User: What is the target?

Reply: It is a calponin-homology (CH) domain-containing protein from Percomorphaceae, possibly just one domain of it.

User: Where does my 76-residue minibinder sit on it?

Target: MALNMAKNVAVNSGKKNCYELLAWLNETLQTGFTKLEQLWTGAAYCQLMDLLFPGSMDVSRVQFQSSNTVDSIHNYSLLQTAFRTVGVVRFIPIESLIKRNSAVSLSFLQWFKQFFDENNKGGEYHALEARGGQSIANISHLFLVSVL

Starting binder: DSEIKKIVAKILYRQMRKIARKALKFDEDQADKLIELLDELEKDFNNSDDEDAFADVQRLYGVITKVLKEEDDDDQ

Reply: Its second and third helices lie on a mostly helical surface. There the target offers nonpolar Val70, Ile73, Phe91 and Ile94, polar His74, Ser77 and Gln80, and charged Arg61, Asp71, Arg84 and Glu95. All structures and outcomes here are computed rather than measured, so real binding may differ.

User: Is Val63Thr a predicted upgrade over the starting binder?

Reply: No, it is a large predicted downgrade, so the start remains the current lead. Threonine in helix 3 packs against target Ile94 as valine does, but swaps a methyl for a hydroxyl, which probably suits this greasy spot poorly. Binder Leu41 also loses target Ser77, while binder Glu70 gains a salt bridge to target Lys99.

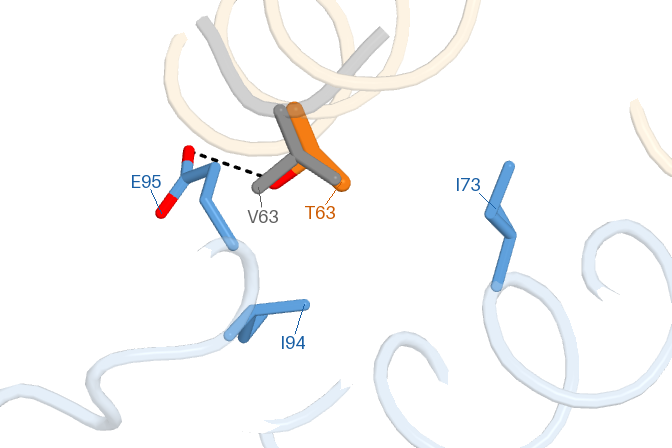
Val63Thr beside target Ile73, Ile94 and Glu95, with the old side chain gray, the new one orange and the target blue. In every panel, a dashed line is a polar contact in that particular model; only those that persist from model to model count as bonds in the text.

User: If the binder carried Asp50Glu/Arg59Lys/Ile64Phe, would binding get stronger?

Reply: No, it is predicted to weaken. In the loop, Glu50 keeps the salt bridge to target Arg84 but not the packing. In helix 3, Lys59 keeps a hydrogen bond to target Ile92's backbone but loses Gln80, Phe91 and the Glu95 salt bridge. Those losses may outweigh Phe64's closer packing on target Ile73.

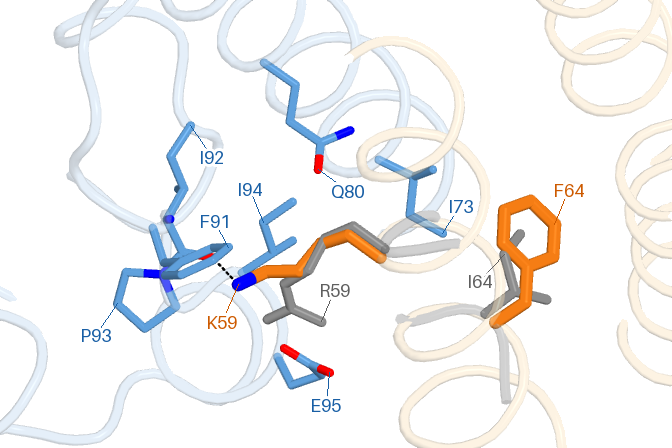
Arg59Lys and Ile64Phe near target Ile73, Gln80, Phe91, Ile92 and Glu95.

User: So if I introduce Lys33Ile/Glu40Trp/Leu60Trp, does binding go down?

Reply: Yes, the prediction drops sharply. The helix 2 changes remove salt bridges to target Asp71 and Arg61, leaving Ile33 against target Val70. In helix 3, Trp60 reaches target Tyr76, Ser77 and Ile94, where leucine only grazes Ile73. Its bulk may disturb the fit, but no change is isolated.

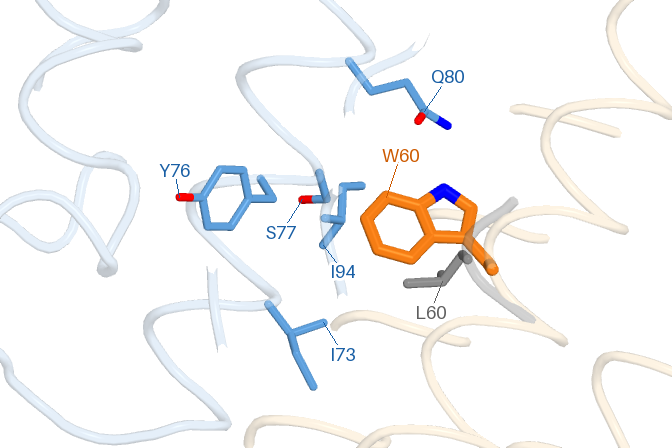
Leu60Trp among target Ile73, Tyr76, Ser77, Gln80 and Ile94.

User: Does the Glu28Pro/Asp50Asn/Asp52Gln mutant bind more tightly than the current lead?

Reply: Yes, more tightly by prediction, and it becomes the current lead. Position 28 in helix 2 has no steady target contact either way. Asn50 gives up the salt bridge to target Arg84, while Gln52 in helix 3 still packs there. Binder Leu34 and Arg59 also lose contacts, so the interface doesn't explain the gain.

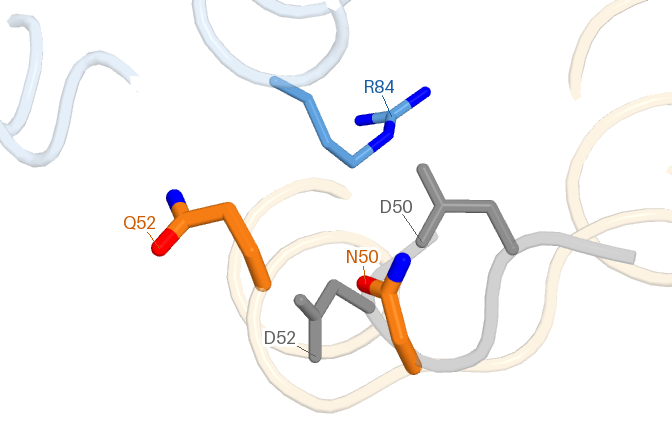
Asp52Gln and Asp50Asn beside target Arg84.

User: Good or bad for binding: Leu41Ile?

Reply: Bad, according to the prediction. Leucine in helix 2 rests against target Ser77, whereas isoleucine hardly reaches it. Branching closer to the backbone probably gives the wrong shape for this contact.

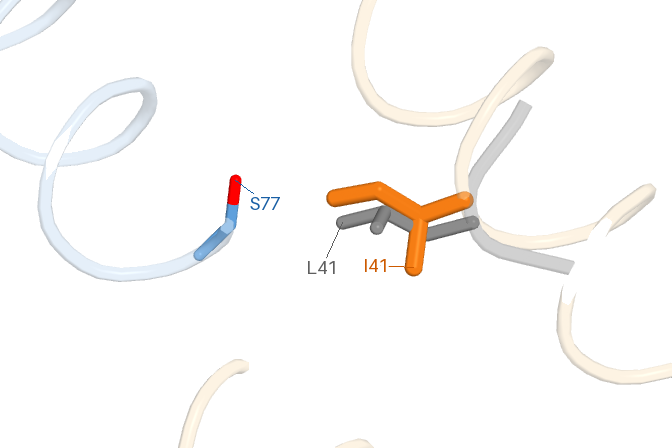
Leu41Ile beside target Ser77.

User: Is Leu68Ile an upgrade over the current lead?

Reply: No, it is a predicted sideways move and isn't kept. Leucine in helix 3 brushes target Thr69. Isoleucine packs against target Ile73, as binder Val63 and Ile64 now do, without evident benefit.

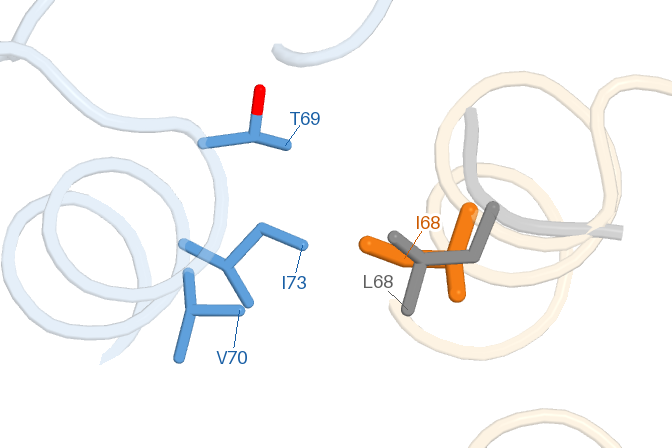
Leu68Ile near target Thr69, Val70 and Ile73.

User: If the binder carried Glu40Asn, would binding get stronger?

Reply: No, it is expected to weaken greatly. Glutamate forms a salt bridge with target Arg61, and with asparagine no reliable bound arrangement emerges. Asparagine is short and a poor helix former, which may matter, but there are no new contacts to interpret.

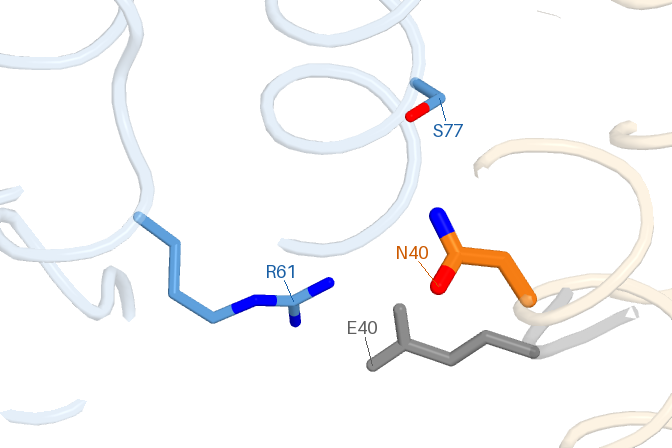
Glu40Asn overlaid on the earlier design's pose, near target Arg61 and Ser77.

User: So if I introduce Gln30Asn/Leu41Gly/Asn50Ser, does binding go down?

Reply: Yes, predicted binding falls steeply, and the binder's placement becomes uncertain. In the current lead, Gln30 in helix 2 packs against target Val70, Leu41 meets Ser77, and Asn50 skims Arg84. Glycine removes a side chain and loosens helices, making it a plausible but unproven culprit.

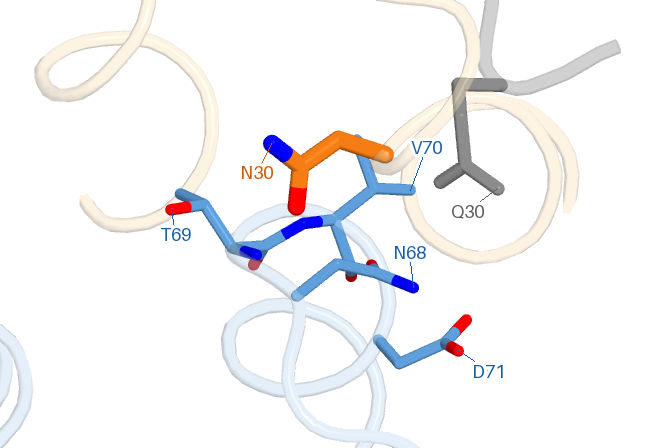
Gln30Asn overlaid on the earlier design's pose, near target Asn68, Thr69, Val70 and Asp71.

User: Does the Leu24Trp/Ala53Gln/Val63Lys mutant bind more tightly?

Reply: No, far less tightly by prediction, with no dependable pose. In the current lead, Leu24 in helix 1 grazes target Val70, Ala53 in helix 3 meets Arg84, and Val63 meets Ile94. Lysine at 63 may repeat threonine's polarity problem, though the other changes could contribute.

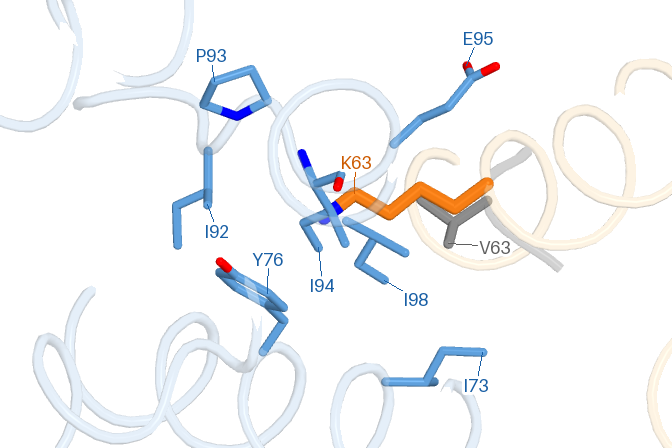
Val63Lys overlaid on the earlier design's pose, near target Ile73, Tyr76, Ile94, Glu95 and Ile98.

User: Good or bad for binding: Lys33Leu/Glu40Ala/Leu68Phe?

Reply: Very bad, as modelled. Leu33 loses the salt bridge to target Asp71 and most contact with Val70, while Ala40 loses target Arg61. Phe68 adds packing against target Thr69 and Ile73, which apparently can't compensate.

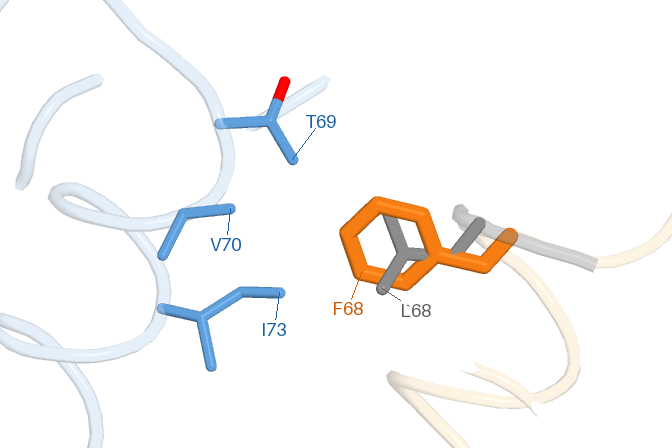
Leu68Phe near target Thr69, Val70 and Ile73.

User: Is Arg59Asn an upgrade over the current lead?

Reply: Yes, it is a predicted upgrade and becomes the current lead. Arginine here only packs against target Phe91. Asparagine keeps that, adds target Ile94, and hydrogen-bonds to Gln80 and the Ile92 backbone. Its compact amide seems to fit better than a long, charged side chain. Binder Leu37 also gains target Ser77 and binder Val63 gains Ile73, though binder Ala53 loses Arg84.

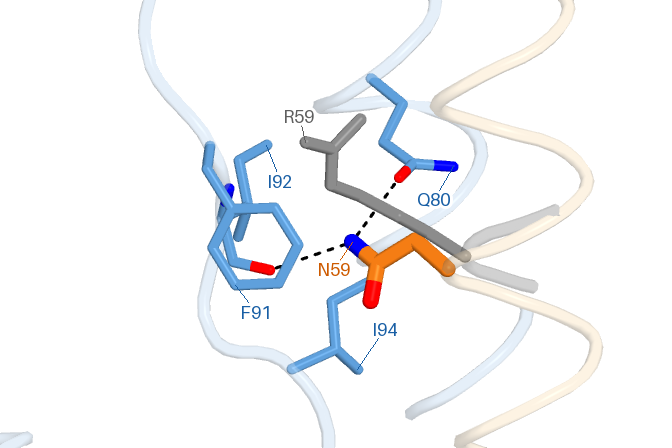
Arg59Asn among target Gln80, Phe91, Ile92 and Ile94.

User: If the binder carried Leu24Val/Val67Thr/Leu68Lys, would binding get stronger?

Reply: No, it is computed to weaken. Position 24 loses target Val70, 67 in helix 3 loses Glu95, and 68 loses its faint touch on Thr69. Binder Glu70 also ends up near target Glu95, where like charges may repel.

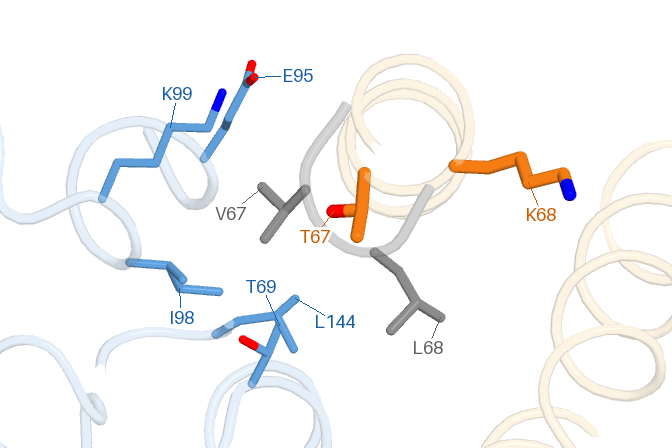
Val67Thr and Leu68Lys near target Thr69, Glu95, Ile98 and Lys99.

User: So if I introduce Glu40Lys/Val67Ile/Glu71Arg, does binding go down?

Reply: No, the prediction holds steady, and the current lead stays. Lys40 puts a positive charge beside target Arg61, and Arg71 in helix 3 loses glutamate's hydrogen bond to target Thr69. Ile67 keeps target Glu95 and adds Ile98, perhaps offsetting both.

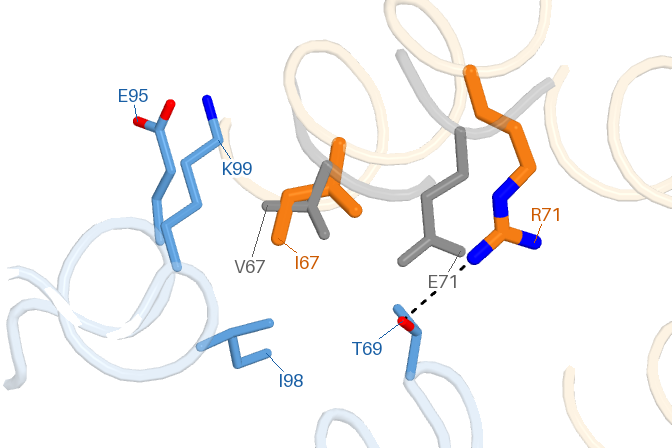
Val67Ile and Glu71Arg near target Thr69, Glu95, Ile98 and Lys99.

User: Does the Glu40Leu/Asn50Asp/Gln52His mutant bind more tightly?

Reply: No, about as tightly by prediction, so it isn't kept. Leu40 only brushes target Arg61, Asp50 regains packing on Arg84, and His52 shifts from Arg84 to Val89. The Arg61 salt bridge again looks dispensable, so its loss alone is unlikely to explain Glu40Asn.

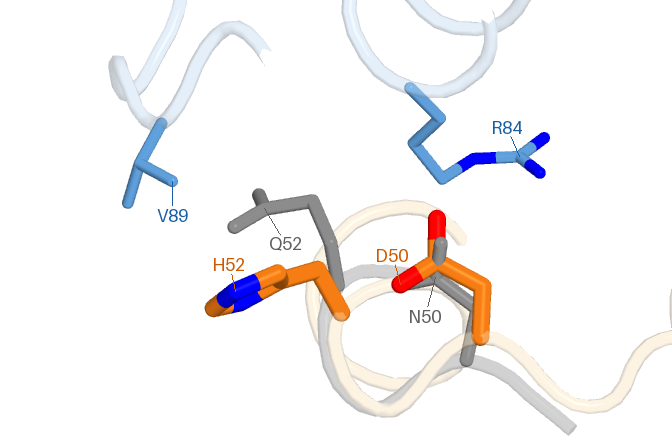
Gln52His and Asn50Asp near target Arg84 and Val89.

User: Good or bad for binding: Leu68Ile, now alongside Asn59?

Reply: Neither, in the prediction, so leucine stays. Isoleucine turns a light touch on target Thr69 into packing against Thr69 and Ile73, while binder Leu24 loses target Val70. Extra contact at 68 again seems to add little.

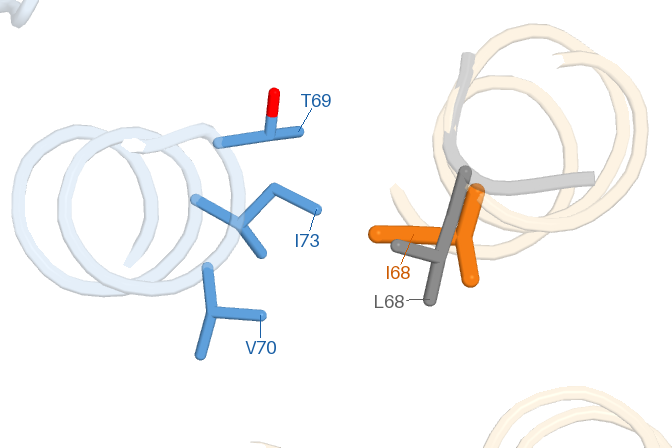
Leu68Ile beside target Thr69, Val70 and Ile73.

User: Is Leu37Val/Asp56Pro/Lys66Met an upgrade?

Reply: No, it is a predicted downgrade. In helix 2, the shorter Val37 keeps target His74 but loses Ile73 and Ser77. In helix 3, Pro56 and Met66 stay against target Gln80 and Glu95 but forfeit salt bridges to Arg84 and Glu95. Any of these could hurt, despite Pro56's new backbone hydrogen bond to Gln80.

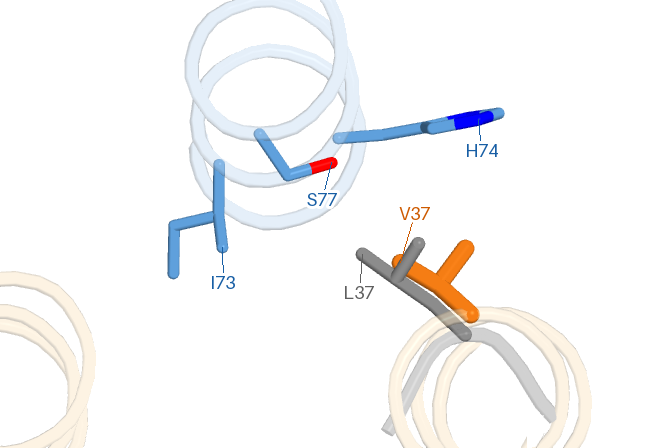
Leu37Val beside target Ile73, His74 and Ser77.

User: If the binder carried Leu34Trp/Gln52Trp/Ala53Trp, would binding get stronger?

Reply: No, it is expected to weaken. Trp34 in helix 2 covers target Thr69, Val70 and Ile73, where leucine makes little contact. Trp52 adds target Val89 to Arg84, while Trp53 finds no steady partner. Binder Leu24 and Gln30 lose target Val70, and binder Lys33 loses Asp71, so the bulk may displace established contacts while creating others.

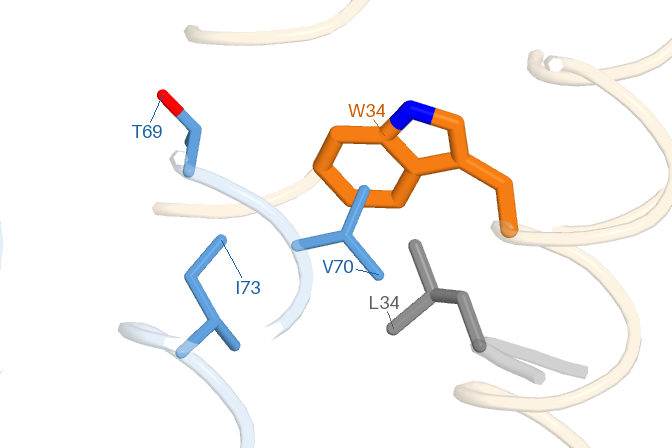
Leu34Trp beside target Thr69, Val70 and Ile73.

User: Which design comes out best?

Reply: The one carrying Glu28Pro/Asp50Asn/Asp52Gln/Arg59Asn. Its predicted binding is far better than the start's, and its modelled interface is confident.

Final binder: DSEIKKIVAKILYRQMRKIARKALKFDPDQADKLIELLDELEKDFNNSDNEQAFADVQNLYGVITKVLKEEDDDDQ

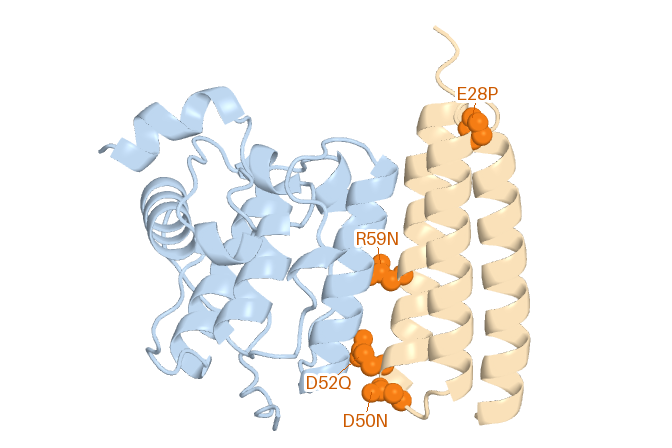
The whole final complex, with the target pale blue, the binder pale orange and side chains that differ from the start as orange spheres.

User: What does this target want from a binder?

Reply: The predictions favor a nonpolar center, with binder Val63 against target Ile73 and Ile94, Leu41 against Ser77, and Leu37 across Ile73, His74 and Ser77. They favor asparagine at 59, hydrogen-bonding to target Gln80 and the Ile92 backbone. Single changes support the choices at 41, 59 and 63.

Around that center, the best design pairs binder Lys33 with target Asp71, Asp56 with Arg84, Lys66 with Glu95, and Glu70 with Lys99, though none is tested alone. Binder Leu24 and Gln30 cover target Val70, and binder Val67 rests on Glu95. Position 40, facing target Arg61, may need length and helix compatibility more than charge: glutamate works in the predictions, and lysine and leucine are tolerated alongside other changes.

The predictions argue against polar residues at 63, isoleucine or glycine at 41, and asparagine at 40. Added aromatic bulk also fares poorly, though it is only tried in combinations, and extra packing at 68 brings no predicted gain.